Q: The target is a bacterial SnoaL-like domain-containing protein: MTGNQTLTAAVEAFISTTNASDIAAALALFTPDAVIDDPSVGERFVGHHGIQDYLDRFFIGYKTATRLLSVEMSGDNKARVRVDFTGDFGHEIGVLDVEINPAGLVVNIIADLE

The starting design is a 92-residue minibinder: FPAARAFQDSLEERYRSIFRRAFERLLEFLEESARMTDEEALGEAGLLLNELRRAMQAALKGVRDQELKIAILRNFFLAADEVKAEIRRRRQ

Structure prediction before any mutation:
């Protein structure tokens, strides 16, 4: 798989697992020390326990449903991903700056709202 | 809501008024939620929280202290989680 195919697959898996509320499967997509940094909620979520907290509070807690809009690669292992978020908060467009490692696991996401 | 009040009190007045306005609206919503079904309360809470986030970020536009803006948003969402938890507790 190319770097684009690998990163896109990781993003699609993240979307599919969070839409299914399968937190364990979602966490498996991340390295053990991965970070989600979300300025829109003012917090960084470190490691699997932090990422679980993030998903519980802002995906499960708001019934967030996510649809992939675009993936724009910036090198072999990084992309800017646009998504459509709907949930109890209404509707927002999200921008995720995603980085993967050579094994295709997510090491970092910077998540914000447009 | 001791943590939210302590955070609010730690802010300079201009920023305190921004946080206080949002926090007071959350507390008003908590009281209003007593007249709602669980489904209504959950839906209305999500919409309100996002409206307040947008309003606070707009009011903080132009503020250069990024750490302060991050702290305000973080503490707002911590307070929001406590309000949602309190709504659930009151229905048990």
């Amino acid at each position: 798989m190319t770097g684009n195919q690998t990163l896109t697959a990781a993003v699609e898996a993240f979307i599919s697992t969070t839409n299914a509320s399968d937190i364990a499967a979602a966490l498996a997509l991340f390295t053990p020390d991965a970070v989600i940094d979300d300025p829109s909620v003012g917090e960084r979520f470190v490691g699997h326990h932090g990422i679980q907290d993030y998903l519980d509070r802002f995906f499960i807690g708001y019934k967030t449903a996510t649809r992939l809009l675009s993936v724009e690669m910036s090198g072999d292992n990084k992309a800017r991903v646009r998504v459509d978020f709907t949930g109890d908060f209404g509707h927002e467009i999200g921008v995720l700056d995603v980085e993967i490692n050579p094994a295709g696991l997510v090491v970092n996401i910077i998540a914000d709202l447009e | 809501f001791p943590a939210a009040r302590a955070f609010q009190d730690s802010l300079e007045e201009r920023y305190r008024s921004i946080f206080r306005r949002a926090f007071e609206r959350l507390l008003e919503f908590l009281e209003e939620s007593a007249r709602m079904t669980d489904e209504e309360a959950l839906g209305e809470a999500g919409l309100l929280l996002n409206e307040l986030r947008r309003a606070m970020q707009a009011a903080l536009k132009g503020v250069r202290d990024q750490e302060l803006k991050i702290a305000i948003l973080r503490n707002f969402f911590l307070a929001a989680d406590e309000v949602k938890a309190e709504i659930r507790r009151r229905r048990q």

How does it sit on the target?

A: Every structure and outcome here is a model's prediction, not a measurement. On binder helix 3, L47 and N50 meet the target's D88–F89 loop, L49 rests on target Y62, and N50, R53 and R54 converge on target E92. On helix 4, I70, R74 and F77 cover the target's V41–E43 stretch, F77 also touches target F58, and D81 pairs with target R57.

Q: Is the variant with N50→L and R54→M a poorer binder?

A: Yes, it is predicted to be far poorer. N50 hydrogen-bonds to target E92 and the F89 backbone, while R54 forms a salt bridge with E92. Nonpolar replacements can do neither, which may explain why no reliable pose emerges.

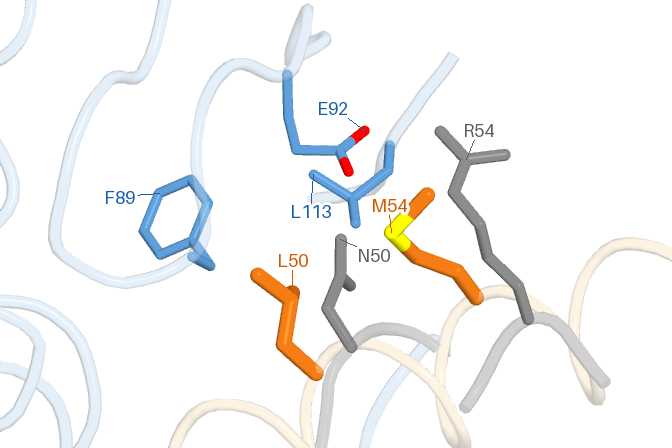
N50→L and R54→M near target F89, E92 and L113, with old side chains gray, new ones orange and target residues blue. Each close-up shows one of several predicted models, with close polar atoms joined by dashes; the text goes by what most predictions agree on, which may be fewer bonds.

Q: What do R53→L and K84→W mean for target engagement?

A: Probably much weaker engagement, with no dependable placement. Binder R53 lies against target S40 and pairs with E92, whereas K84 only grazes target G61 and Y62. Losing the salt bridge is a plausible cause, though the bulky tryptophan may contribute.

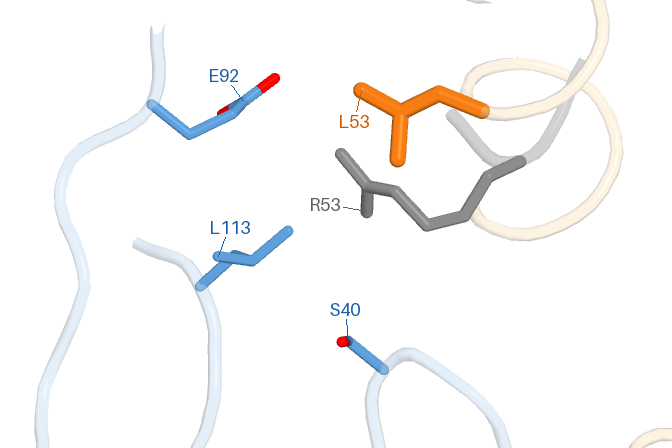
R53→L laid onto the earlier pose, beside target S40, E92 and L113.

Q: Do R14→P and L78→R raise, lower or preserve binding?

A: They raise predicted binding greatly, and this design becomes the parent sequence. On helix 4, L78 has no steady contact, but arginine forms a salt bridge with target E43. Binder R53 also gains contact with target L113. Position 14, on helix 2, makes no lasting contact either way, so the new charge pair is the likelier cause, although neither mutation appears alone.

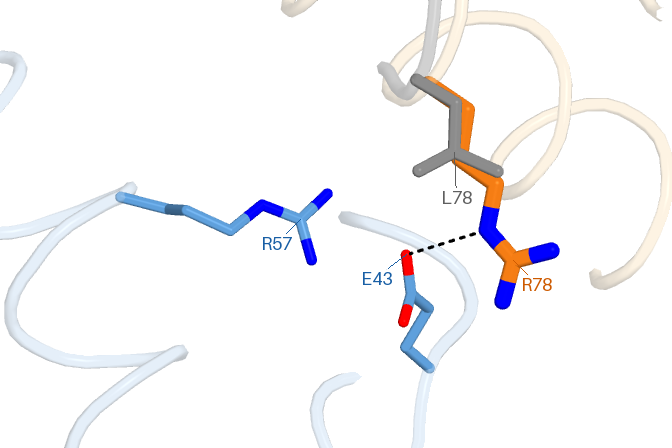
L78→R with target E43 and R57.

Q: How would you characterise the effect of F29→H?

A: Neutral: modelled binding is about the same, and the parent sequence keeps F29. Neither ring at this helix 2 position steadily touches the target.

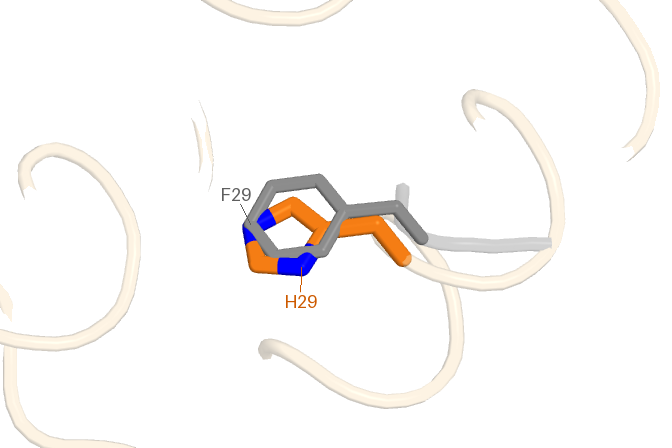
F29→H, with no target residue close enough to draw.

Q: Is the binder worse after L73→I and K84→L?

A: Yes, it is expected to bind far worse, and its pose becomes uncertain. In the parent sequence, L73 rests on target S40, and K84 now hydrogen-bonds to the backbone of target G61. Leucine cannot supply that bond, and isoleucine's different branching may disturb the fit.

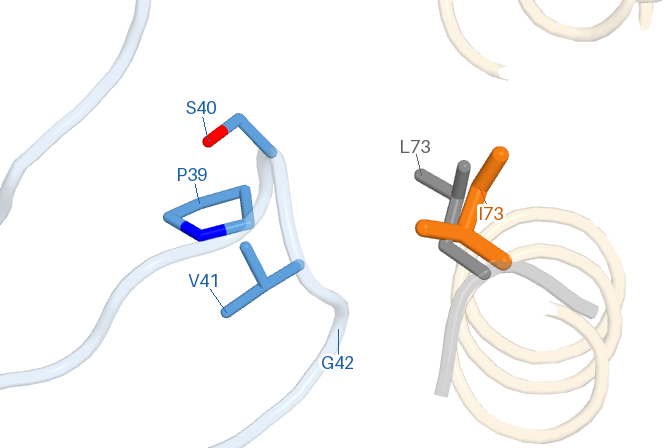
L73→I beside target P39, S40, V41 and G42.

Q: Does K84→T alone impair binding?

A: Yes, severely in the prediction, leaving no convincing pose. Threonine is polar but probably too short to reach target G61, suggesting that lysine's length or charge matters here on helix 4.

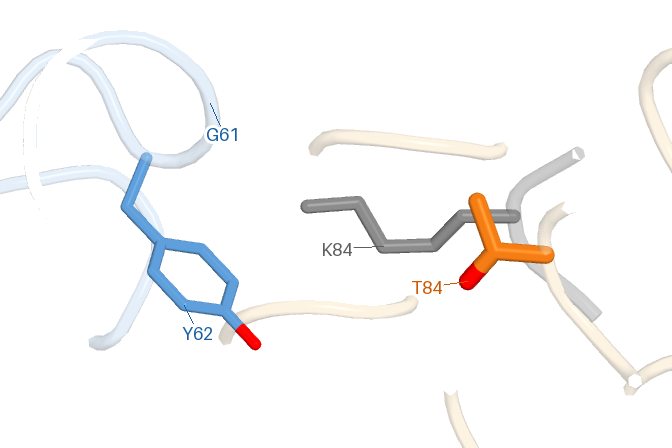
K84→T with target G61 and Y62.

Q: Is the L49→Q variant a poorer binder than the parent sequence?

A: Yes, a far poorer one is predicted, without a settled placement. Binder L49 lies against target Y62, and a polar amide presumably covers that aromatic ring less well.

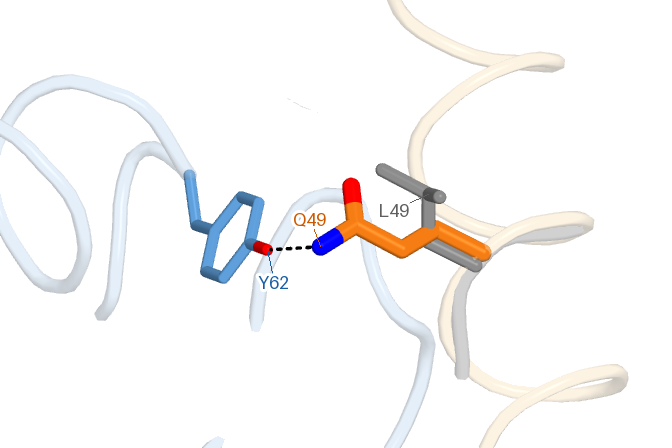
L49→Q beside target Y62.

Q: Predict the consequence of L47→M with R78→E.

A: Probably much weaker engagement. Binder M47 keeps the backbone hydrogen bond to target D88 and the contact with F89, and adds G90. However, binder E78 loses the salt bridge to target E43, and binder R53 loses touch with target L113. Placing an acid near another acid is the likelier problem.

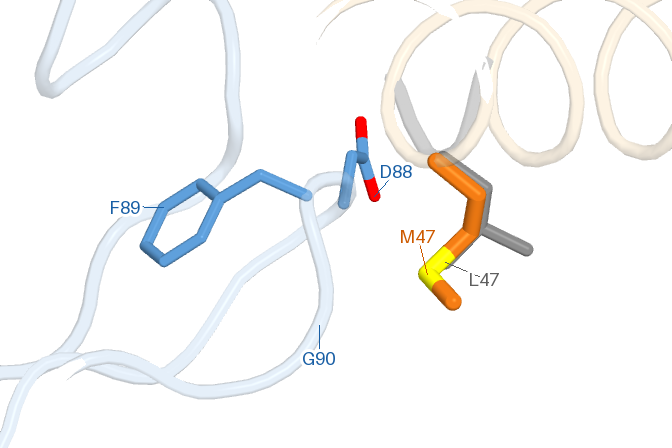
L47→M with target D88, F89 and G90.

Q: Is binding raised, lowered or preserved by R54→Y and D81→Y?

A: It is computed to fall sharply, with no trustworthy pose. Binder R54 and D81 form salt bridges with target E92 and R57, respectively. Tyrosines remove both charges and add bulk, and either mutation could be responsible.

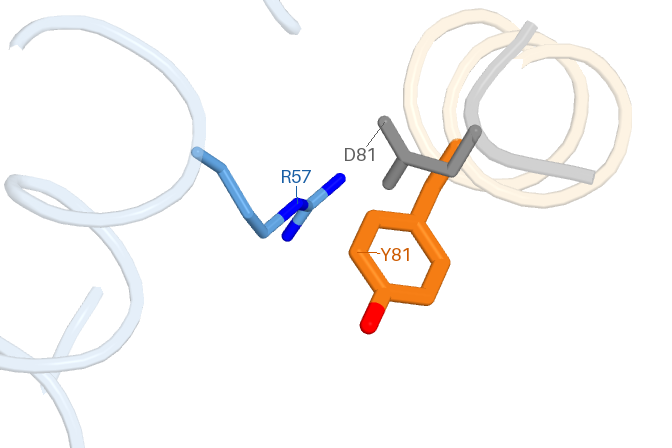
D81→Y laid onto the earlier pose, near target R57.

Q: Characterise the effect of I70→V with L73→F.

A: Neutral: predicted binding hardly moves, and neither is kept. Valine touches target G42 as isoleucine does, while binder position 73 trades contact with target S40 for V41. This part of helix 4 seems to allow some reshaping.

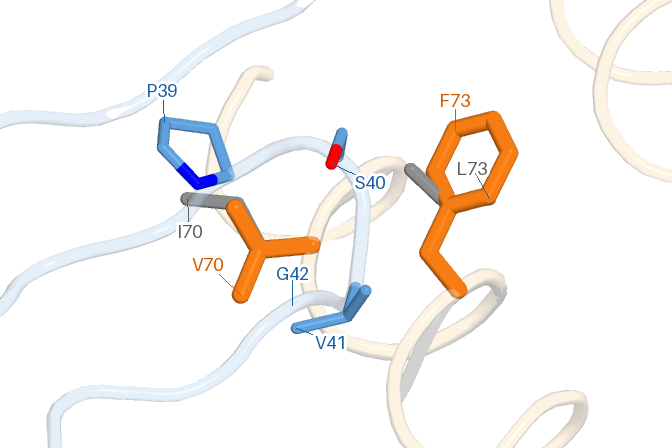
I70→V and L73→F beside target P39, S40, V41 and G42.

Q: Does the design bind worse with L47→V and K84→Y?

A: Yes, far worse by prediction, and it cannot be placed reliably. Tyrosine probably forfeits lysine's bond to target G61, in keeping with K84→T. Valine, which suits helices less well than leucine, may also unsettle the contacts with target D88 and F89.

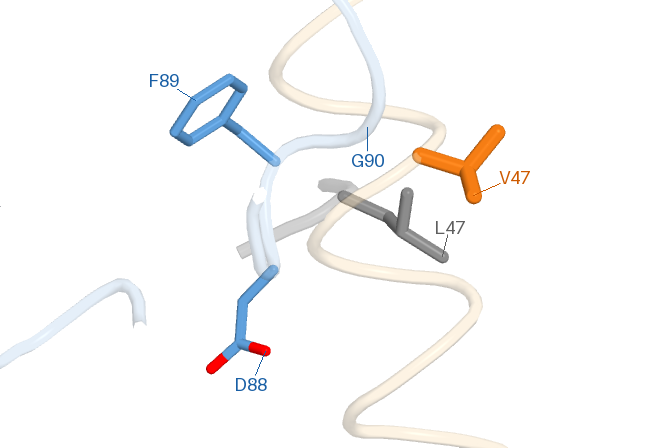
L47→V with target D88, F89 and G90.

Q: Do L42→W and R74→T impair binding?

A: Yes, modelled binding suffers badly, and no clear pose remains. L42, on helix 3, only brushes target D88, while binder R74 lies along target G42 and E43. Threonine may be too short to cover that strand, or tryptophan may crowd the loop.

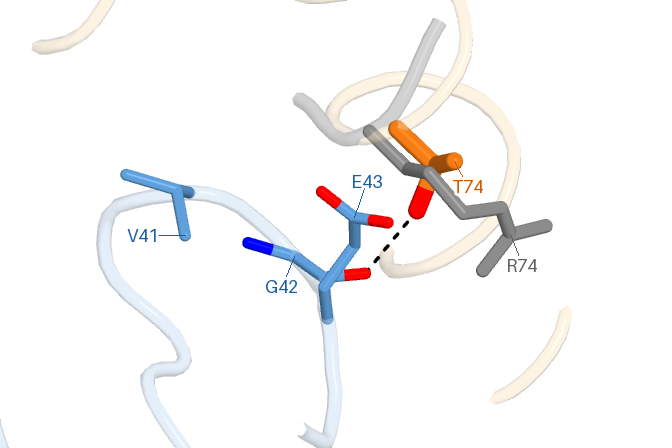
R74→T with target V41, G42 and E43.

Q: Is the L49→W variant a poorer binder?

A: No, it is predicted to be about equivalent, and L49 stays. Tryptophan still rests on target Y62. Set beside the glutamine result, this suggests that hydrophobic surface matters more here than exact size.

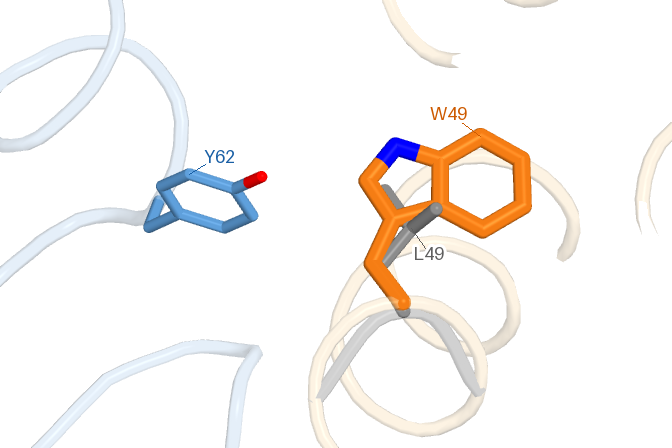
L49→W beside target Y62.

Q: What consequence do you expect from I70→N?

A: Probably stronger engagement, and the mutation joins the parent sequence. Asparagine touches target G42 just as isoleucine does, but its neighbours change. Binder L73 gains contact with target V41, and binder R74 exchanges its packing against G42 for hydrogen bonds to the target backbone at V41 and G42. The benefit may therefore be indirect, with helix 4 settling better against this stretch.

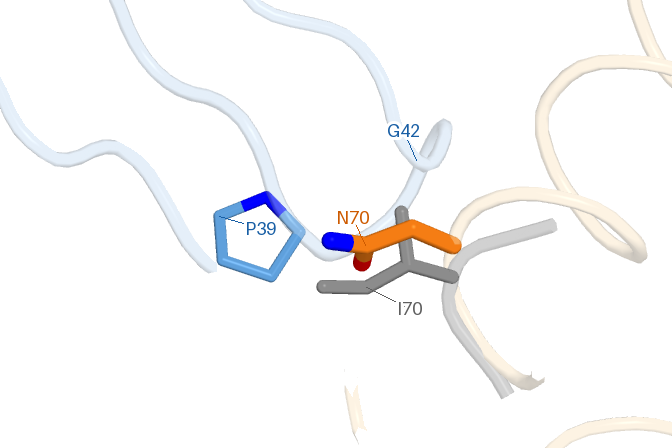
I70→N with target P39 and G42.

Q: Do R74→E and R78→G raise, lower or preserve binding?

A: They lower expected binding greatly, leaving the pose unresolved. In the parent sequence, R74 bonds to the target backbone and lies on target E43, while R78 pairs with E43 despite sitting near the like charge of target R57. Glutamate may repel E43, and glycine removes the salt bridge and could loosen the helix.

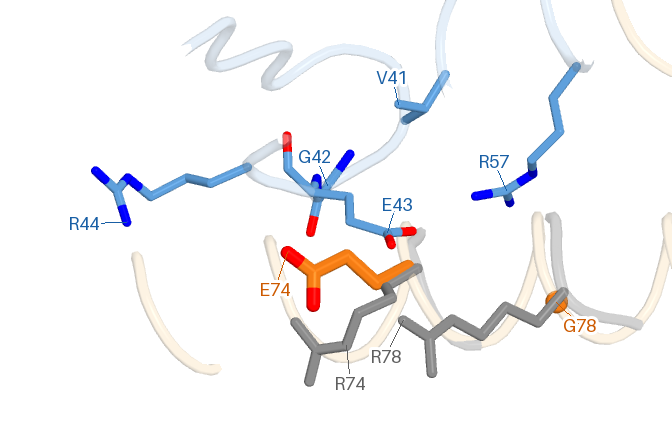
R74→E and R78→G laid onto the earlier pose, with target V41, G42, E43, R44 and R57.

Q: How would you characterise A3→D?

A: Neutral: computed binding is essentially unaltered, so A3 stays. This helix 1 position has no steady target contact with either residue.

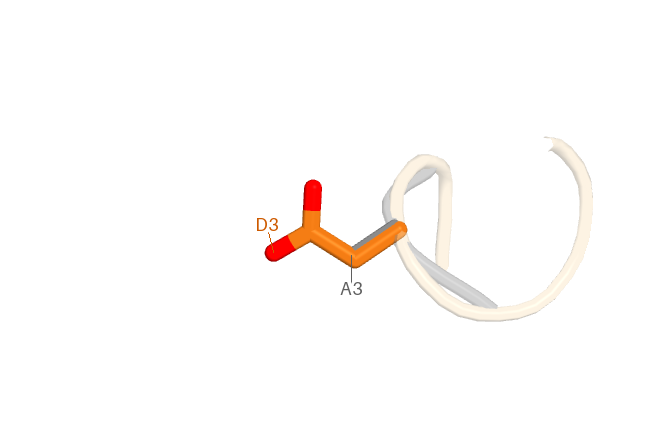
A3→D, with no target residue close enough to draw.

Q: Which design ranks best overall?

A: The one carrying R14→P, L78→R and I70→N, which has a confidently modelled interface and is predicted to bind far better than the start: FPAARAFQDSLEEPYRSIFRRAFERLLEFLEESARMTDEEALGEAGLLLNELRRAMQAALKGVRDQELKNAILRNFFRAADEVKAEIRRRRQ

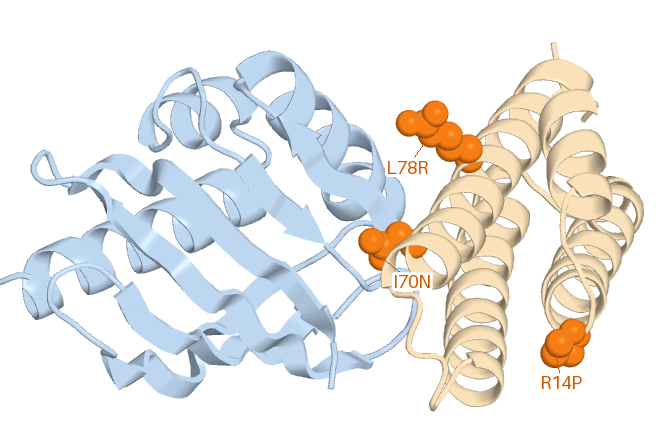
The final complex, with the target pale blue, the binder pale orange and the side chains that differ from the start as orange spheres.

Q: What does this target want from a binder?

A: The predictions favour complementary charges along two helices: binder R53 and R54 for target E92, binder R78 for target E43, and binder D81 for target R57. They also favour hydrogen bonds to the target's backbone, from binder L47 and N50 to D88 and F89, from binder R74 to V41 and G42, and from the long K84 side chain to G61. Asparagine is preferred to isoleucine at binder position 70.

Hydrophobic cover comes from leucine or tryptophan at position 49 against target Y62, and from binder L73 and F77 around target V41. Single mutations support the preferences at 49, 70 and 84, while the rest are inferred from paired mutations or contacts alone. The predictions argue against glutamine at 49, replacing the lysine at 84, placing acids opposite target E43, and trading the charged or hydrogen-bonding side chains for hydrophobic ones.